Edits to a 64-residue minibinder against a Bacteroidia protein tyrosine phosphatase

The target is a protein tyrosine phosphatase from Bacteroidia.

Target sequence: MKILILCTGGNSCRSLMAETFLQQKDQTLEVFSAGINPDEQTDPMAIKVMDEIGIDIRNKKPKSFSMFEGMTVDYLITLCDGTKDKLPAVNILYNHKIHLGFSDPRKGACSEPENIEIYREIRDEIKNELDYFYNRILVREFVRS

Starting binder sequence: GRPLTFEELKALSQDEIARYLAGEVRPGKRVKEASAARPSDDRIEVRIIFEDGSVVEIEFRRLQ

The predicted pose of the binder on its target:
Amino acid sequence: MKILILCTGGNSCRSLMAETFLQQKDQTLEVFSAGINPDEQTDPMAIKVMDEIGIDIRNKKPKSFSMFEGMTVDYLITLCDGTKDKLPAVNILYNHKIHLGFSDPRKGACSEPENIEIYREIRDEIKNELDYFYNRILVREFVRS
Amino acid sequence: GRPLTFEELKALSQDEIARYLAGEVRPGKRVKEASAARPSDDRIEVRIIFEDGSVVEIEFRRLQ
């Protein structure tokens, strides 16, 4: 099963955390993440707060959504700023699509790199969202056409 | 319990689908509005708006 987590931002913080949490829930999943405007590198504070809970993301690298164009995924998960960000049309095919909007994306960790408490809150919120996706939303039957 | 299959979701009313998916999507967040629609026989769409303004939107499709 292929799952792409796509964000409007840099793929350096929230979407990398989401990829990691979901992949750890189930090793049989193929989990990828990408951004519309990828950053140069993973956010150092994201690395730090993930390390606090024993998870190493130092080798993760931001990826452009264009690497996945023409691909078909079982789930497309979109992470945006919650209420008003729109993802542009992308040439990625999906069986299911889930948009996870967050209540206060403008105060996100990526915009306040010296506020470790905000990074921890985002980490924990992302973990909860992916736990609920995995346990409640993910369809596990073999699909018939 | 396990997640419902597409056919099990399709057998529920729109209100039942909305309540099933809204109930535990985000613990500690109050649901302001939840709705479900079936724009075609192969698609189920769900929208959940929480009191804090956050949103979950889901599109299930039957594979062809």

Every structure and effect reported here comes from a computed model of the interface, not from measurement.

Trial 1 makes the edit Phe60Arg in the binder's third strand, where the phenylalanine rests against target His96 and Ile137. The edit is predicted to be strongly deleterious. The binder can no longer be placed reliably, probably because a flexible, charged side chain is a poor substitute for a ring at this partly nonpolar site.

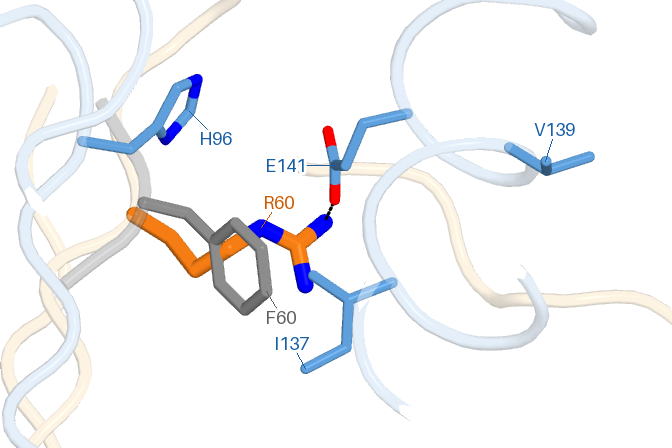
Phe60Arg near target His96 and Ile137, with the old side chain gray, the new one orange and target residues blue. Only one of the repeated predictions is pictured each time, with dashes for its possible hydrogen bonds; the text goes by what most predictions agree on, which may be fewer bonds.

Trial 2 is Gly53Ser, in the same strand, where the glycine grazes target Thr83. The calculation finds it essentially neutral, and the starting design remains the incumbent. The serine only brushes target Ser103, apparently too little to matter.

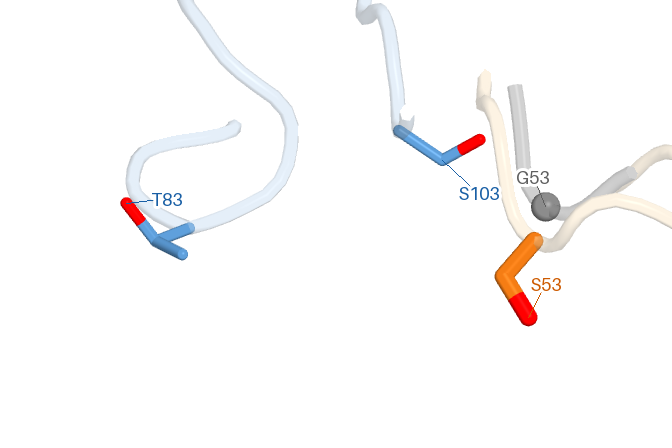
Gly53Ser near target Thr83 and Ser103.

Trial 3, Glu57Ile, changes a residue that hydrogen-bonds backbone to backbone with target His99. It is computed to be unfavorable, and the docking becomes uncertain. Isoleucine can make the same backbone bond, so the original contact does not explain the loss.

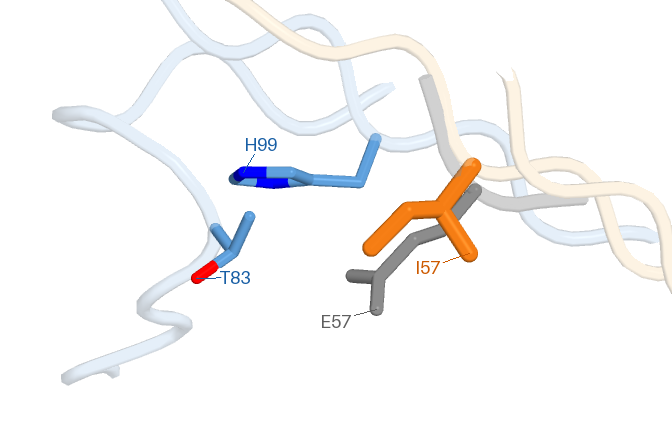
Glu57Ile near target Thr83 and His99.

Trial 4, Phe60Met, returns to the ring beside target His96 and Ile137. This variant is predicted to bind worse, though the drop is smaller than with arginine. No dependable pose emerges, which suggests that hydrophobicity alone cannot replace a flat, rigid ring.

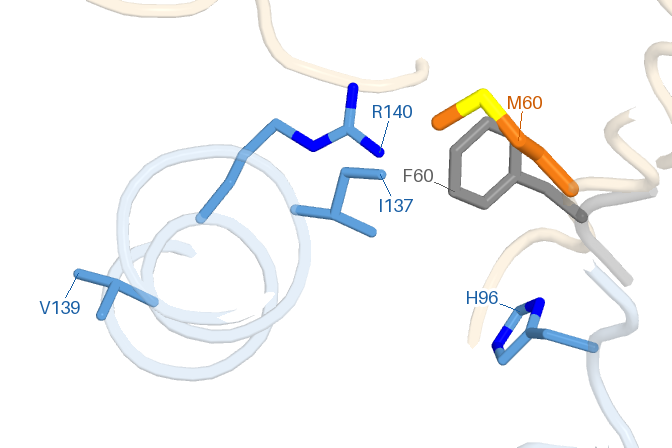
Phe60Met near target His96 and Ile137.

Trial 5 combines Lys29Arg/Arg61Tyr/Gln64Phe. Loop residue Lys29 forms a salt bridge with target Glu125, and Gln64 has no lasting contact. Arg61 lies against target Tyr94, hydrogen-bonds to its backbone, and uses its own backbone to bond with target Asn95 and His96. The calculation strongly disfavors the set and leaves the complex unresolved. Losing Arg61's side-chain contacts is a plausible cause, but the edits cannot be separated.

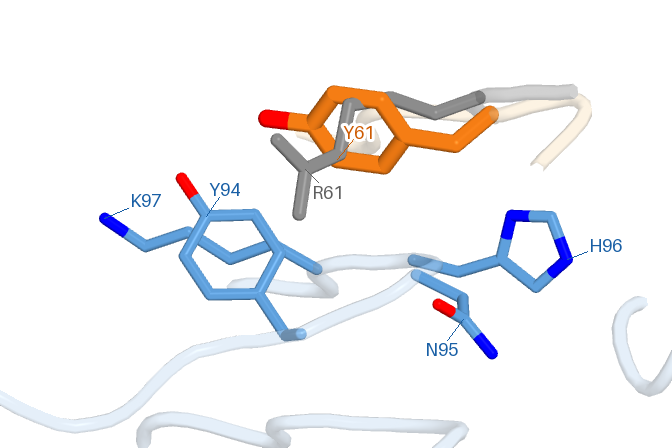
Arg61Tyr, laid onto the earlier design's pose, near target Tyr94, Asn95 and His96.

Trial 6 is Phe60Asn, again at the contact with target His96 and Ile137. The predicted effect is severely deleterious, with no trustworthy binding mode. A short polar amide probably cannot cover the surface that the ring does.

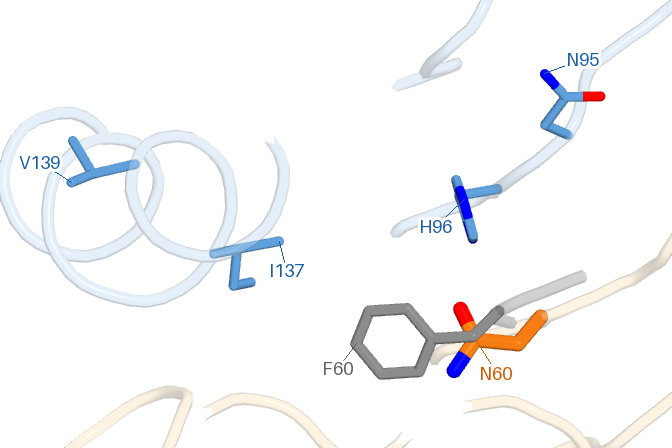
Phe60Asn near target His96 and Ile137.

Trial 7 makes Glu57Asp/Glu59Gln/Phe60Tyr. Glu57 and Glu59 pair with the backbones of target His99 and Lys97, Glu59 also hydrogen-bonds to target Tyr94, and Phe60 meets target His96 and Ile137. The combination is computed to be highly unfavorable, and the binder's position becomes doubtful. Each edit is chemically conservative, but together they may unsettle the strand pairing.

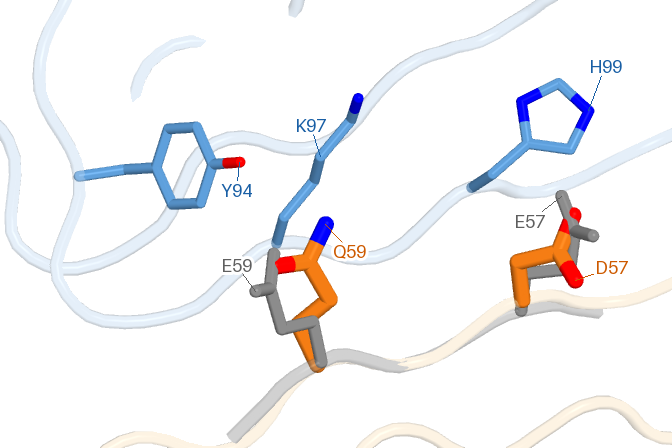
Glu59Gln and Glu57Asp, laid onto the earlier design's pose, near target Tyr94, Lys97 and His99.

Trial 8 is Glu24Ile, in the binder's second helix, where the glutamate lies against target Arg136 and forms a salt bridge with it. The calculation favors the edit, and this variant becomes the incumbent. Ile24 keeps the Arg136 contact without the bridge, while binder Pro3 gains target Ile137 and binder Glu59 settles against target Tyr94. A compact nonpolar group along the arginine's aliphatic stem may be worth more than an exposed charge pair.

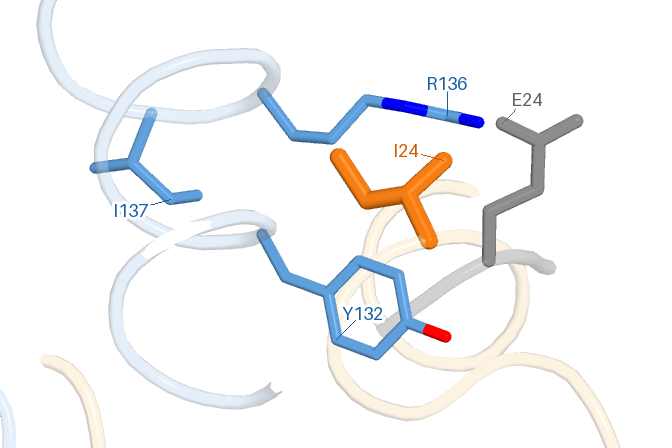
Glu24Ile near target Tyr132, Arg136 and Ile137.

Trial 9 applies Glu59Pro/Phe60Ile/Leu63Ala to the incumbent, in which Glu59 engages target Tyr94 and the Lys97 backbone, Phe60 touches target His96, and Leu63 touches target Asn95. The variant is predicted to bind much worse and finds no reliable placement. Proline lacks the amide hydrogen used in strand pairing, a likely problem, although losing the ring and shortening Leu63 may also contribute.

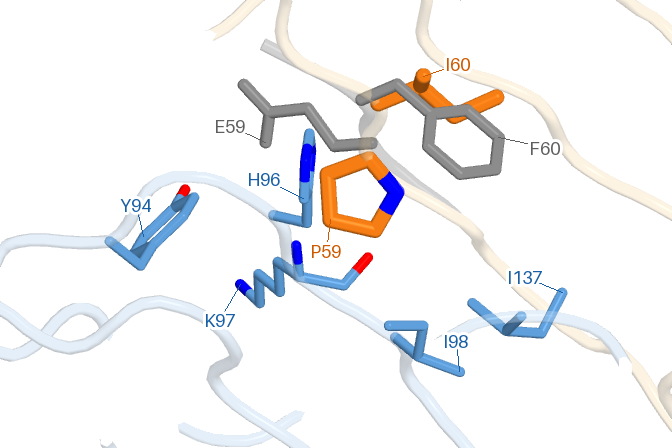
Glu59Pro and Phe60Ile, laid onto the earlier design's pose, near target Tyr94, His96, Lys97 and Ile137.

Trial 10 is Gly53Asn, at a glycine that now skims target Ser103. It is predicted to be beneficial and joins Ile24 in the incumbent. Asn53 still makes only slight contact with Ser103, but binder Val25 now meets target Tyr132. The local contacts do not explain why asparagine helps where serine, on the starting design, did not.

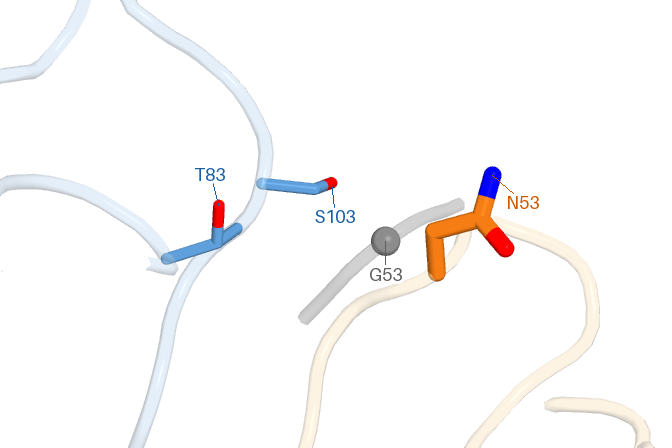
Gly53Asn near target Thr83 and Ser103.

Trial 11 combines Pro3Leu/Val25Tyr/Phe60Ile. Pro3 nestles against target Arg136, Ile137 and Leu138, Val25 against target Tyr132, and Phe60 against target His96. The set is heavily disfavored by the calculation, and no clear complex results. Removing the Phe60 ring could be enough, but the larger loop residues may also fit poorly.

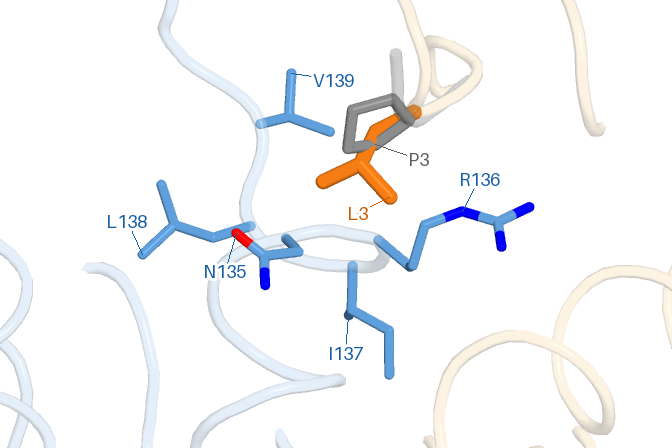
Pro3Leu, laid onto the earlier design's pose, near target Arg136, Ile137 and Leu138.

Trial 12 makes Leu4Val/Ser54Ala/Glu57Lys. Leu4 grazes target Val139, Ser54 contacts target Phe102, and Glu57 pairs with the target's His99 backbone. These edits are computed to be very unfavorable, leaving the pose uncertain. The charge reversal at binder position 57 is a suspect, since the uncharged isoleucine also fared poorly there, but it is not isolated.

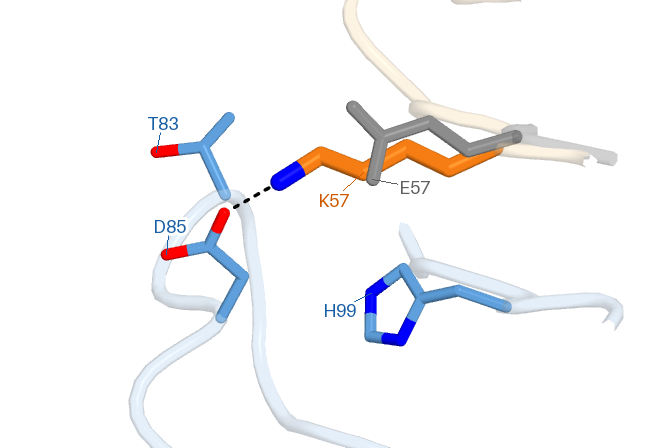
Glu57Lys near target Thr83, Asp85 and His99.

Trial 13, Val55Phe, alters a strand residue whose backbone bonds to target Gly101. A large deleterious effect is predicted. Phe55 keeps that bond and adds contact with target His99 and Gly101, but binder Arg26 loses its own hydrogen bond to Gly101, and binder Val25 leaves target Tyr132. The ring seems to gain local contact at the expense of the loop's seating.

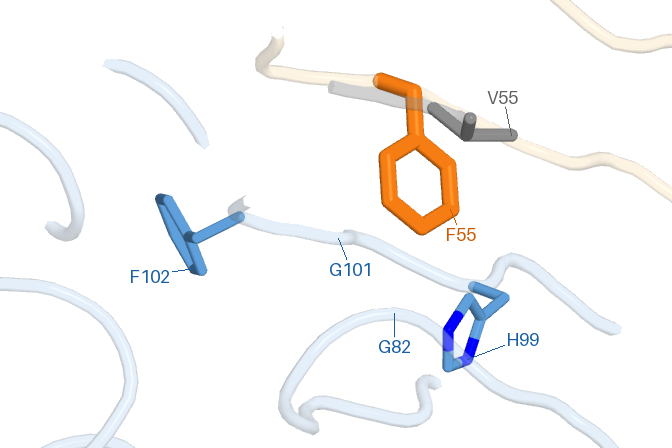
Val55Phe near target His99, Gly101 and Phe102.

Trial 14 is Pro3Arg/Val25Arg/Glu57Arg. Pro3 touches target Arg136, Ile137 and Leu138, Val25 touches target Tyr132, and Glu57 bonds to the target's His99 backbone. The variant is predicted to bind far worse, and its pose shifts. Arg3 retains only Leu138, Arg25 makes no persistent contact, and Arg57 keeps the backbone bond while leaning on His99. Binder Val55 gains target Thr83, but binder Arg26 loses its Gly101 bond and its packing against target Glu129, and binder Pro27 leaves Tyr132. Long cationic side chains probably suit the nonpolar contacts poorly, though no single edit can be blamed.

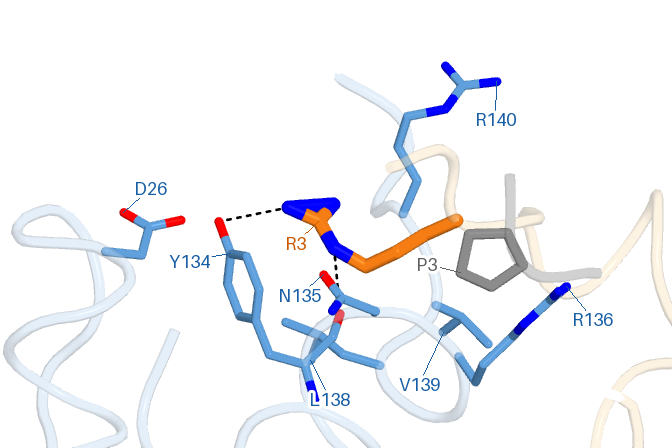
Pro3Arg near target Arg136, Leu138 and Val139.

Trial 15 is Ile24Trp, where the isoleucine lies along target Arg136. The calculation strongly disfavors it. Trp24 reaches both Arg136 and Ile137, and binder Pro3, Asp52 and Leu63 pick up target Arg140, Ser103 and His96, respectively. However, Pro3 loses target Ile137 and Leu138, and binder Val25 loses target Tyr132. The indole appears too bulky, displacing its neighbors from the target helix.

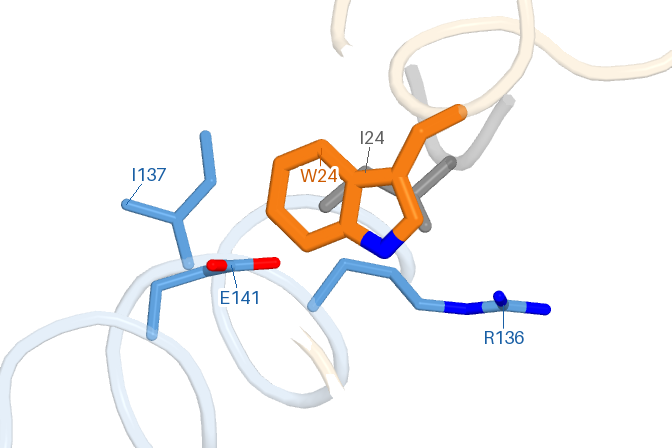
Ile24Trp near target Arg136 and Ile137.

Trial 16, Ile58Ala, edits the strand residue that sits against target Ile98. It is computed to be markedly unfavorable. Ala58 scarcely reaches target Lys97 and Ile98, and binder Pro3 and Val25 again lose their contacts with target Ile137, Leu138 and Tyr132. A methyl group probably leaves this hydrophobic site underfilled, loosening the surrounding interface.

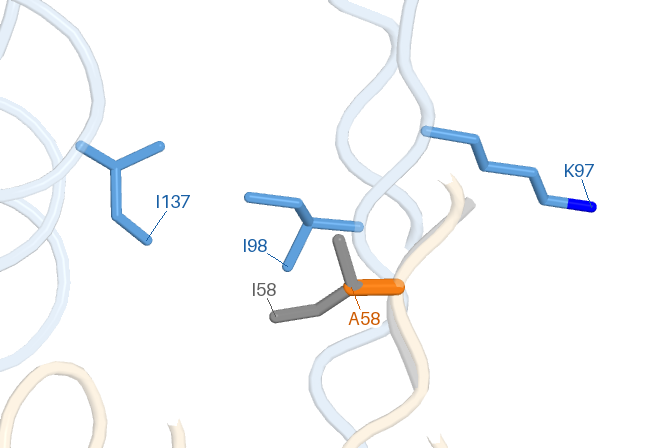
Ile58Ala near target Lys97, Ile98 and Ile137.

Trial 17 combines Leu21Tyr/Arg38Met/Ile58Met. Neither Leu21, in the second helix, nor Arg38, in a loop, has a stable target contact, while Ile58 meets target Ile98. The set is predicted to be strongly beneficial and becomes the incumbent. Tyr21 brushes target Ile137, Met38 still has no lasting contact, and Met58 stays against Ile98. Binder Phe60 now also reaches Ile98, and binder Leu63 gains target Glu141. Better filling around Ile98 and Ile137 is a plausible reason, but the credit belongs to the three edits together.

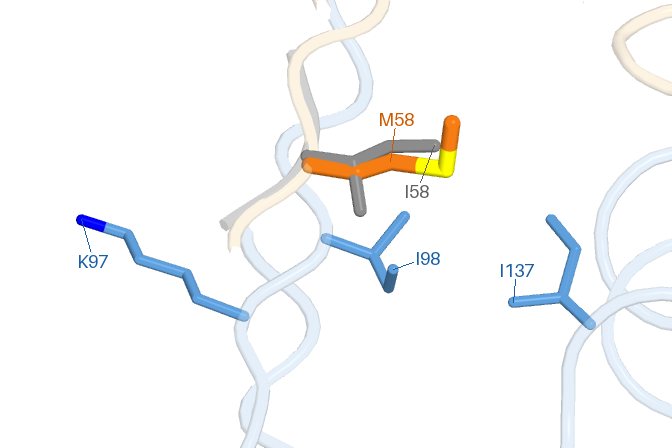
Ile58Met near target Lys97, Ile98 and Ile137.

The best design overall carries Leu21Tyr/Glu24Ile/Arg38Met/Gly53Asn/Ile58Met. It is predicted to bind far better than the starting design, and its interface is modelled with confidence.

Final binder sequence: GRPLTFEELKALSQDEIARYYAGIVRPGKRVKEASAAMPSDDRIEVRIIFEDNSVVEMEFRRLQ

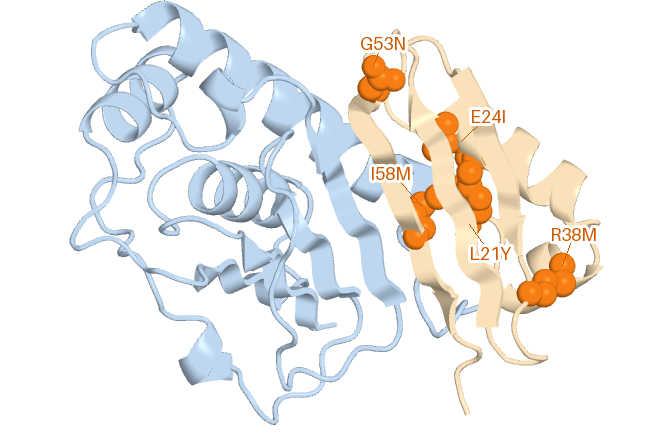
The final complex, with the target pale blue, the binder pale orange and side chains that differ from the start as orange spheres.

For this target, the predictions favor a binder strand whose residues 55, 57, 59 and 61 pair with the backbones of target Gly101, His99, Lys97 and Asn95. Along that strand they favor phenylalanine at 60, against target His96, Ile98 and Ile137, and a substantial hydrophobic residue such as methionine or isoleucine at 58. They also prefer valine to phenylalanine at 55, glutamate at 57 and asparagine at 53.

Against the target helix, the predictions favor compact nonpolar side chains: binder Ile24 on Arg136, Pro3 on Arg136 through Leu138, and Val25 and Pro27 on Tyr132. Binder Arg26, never edited, links the two surfaces through a salt bridge to target Glu129 and a hydrogen bond to the Gly101 backbone. The calculation argues against replacing Phe60, shrinking position 58, putting bulky rings at 24 or 55 and, less certainly, placing proline in the paired strand. Added contacts are predicted not to pay when they pull the binder's loops off the target helix.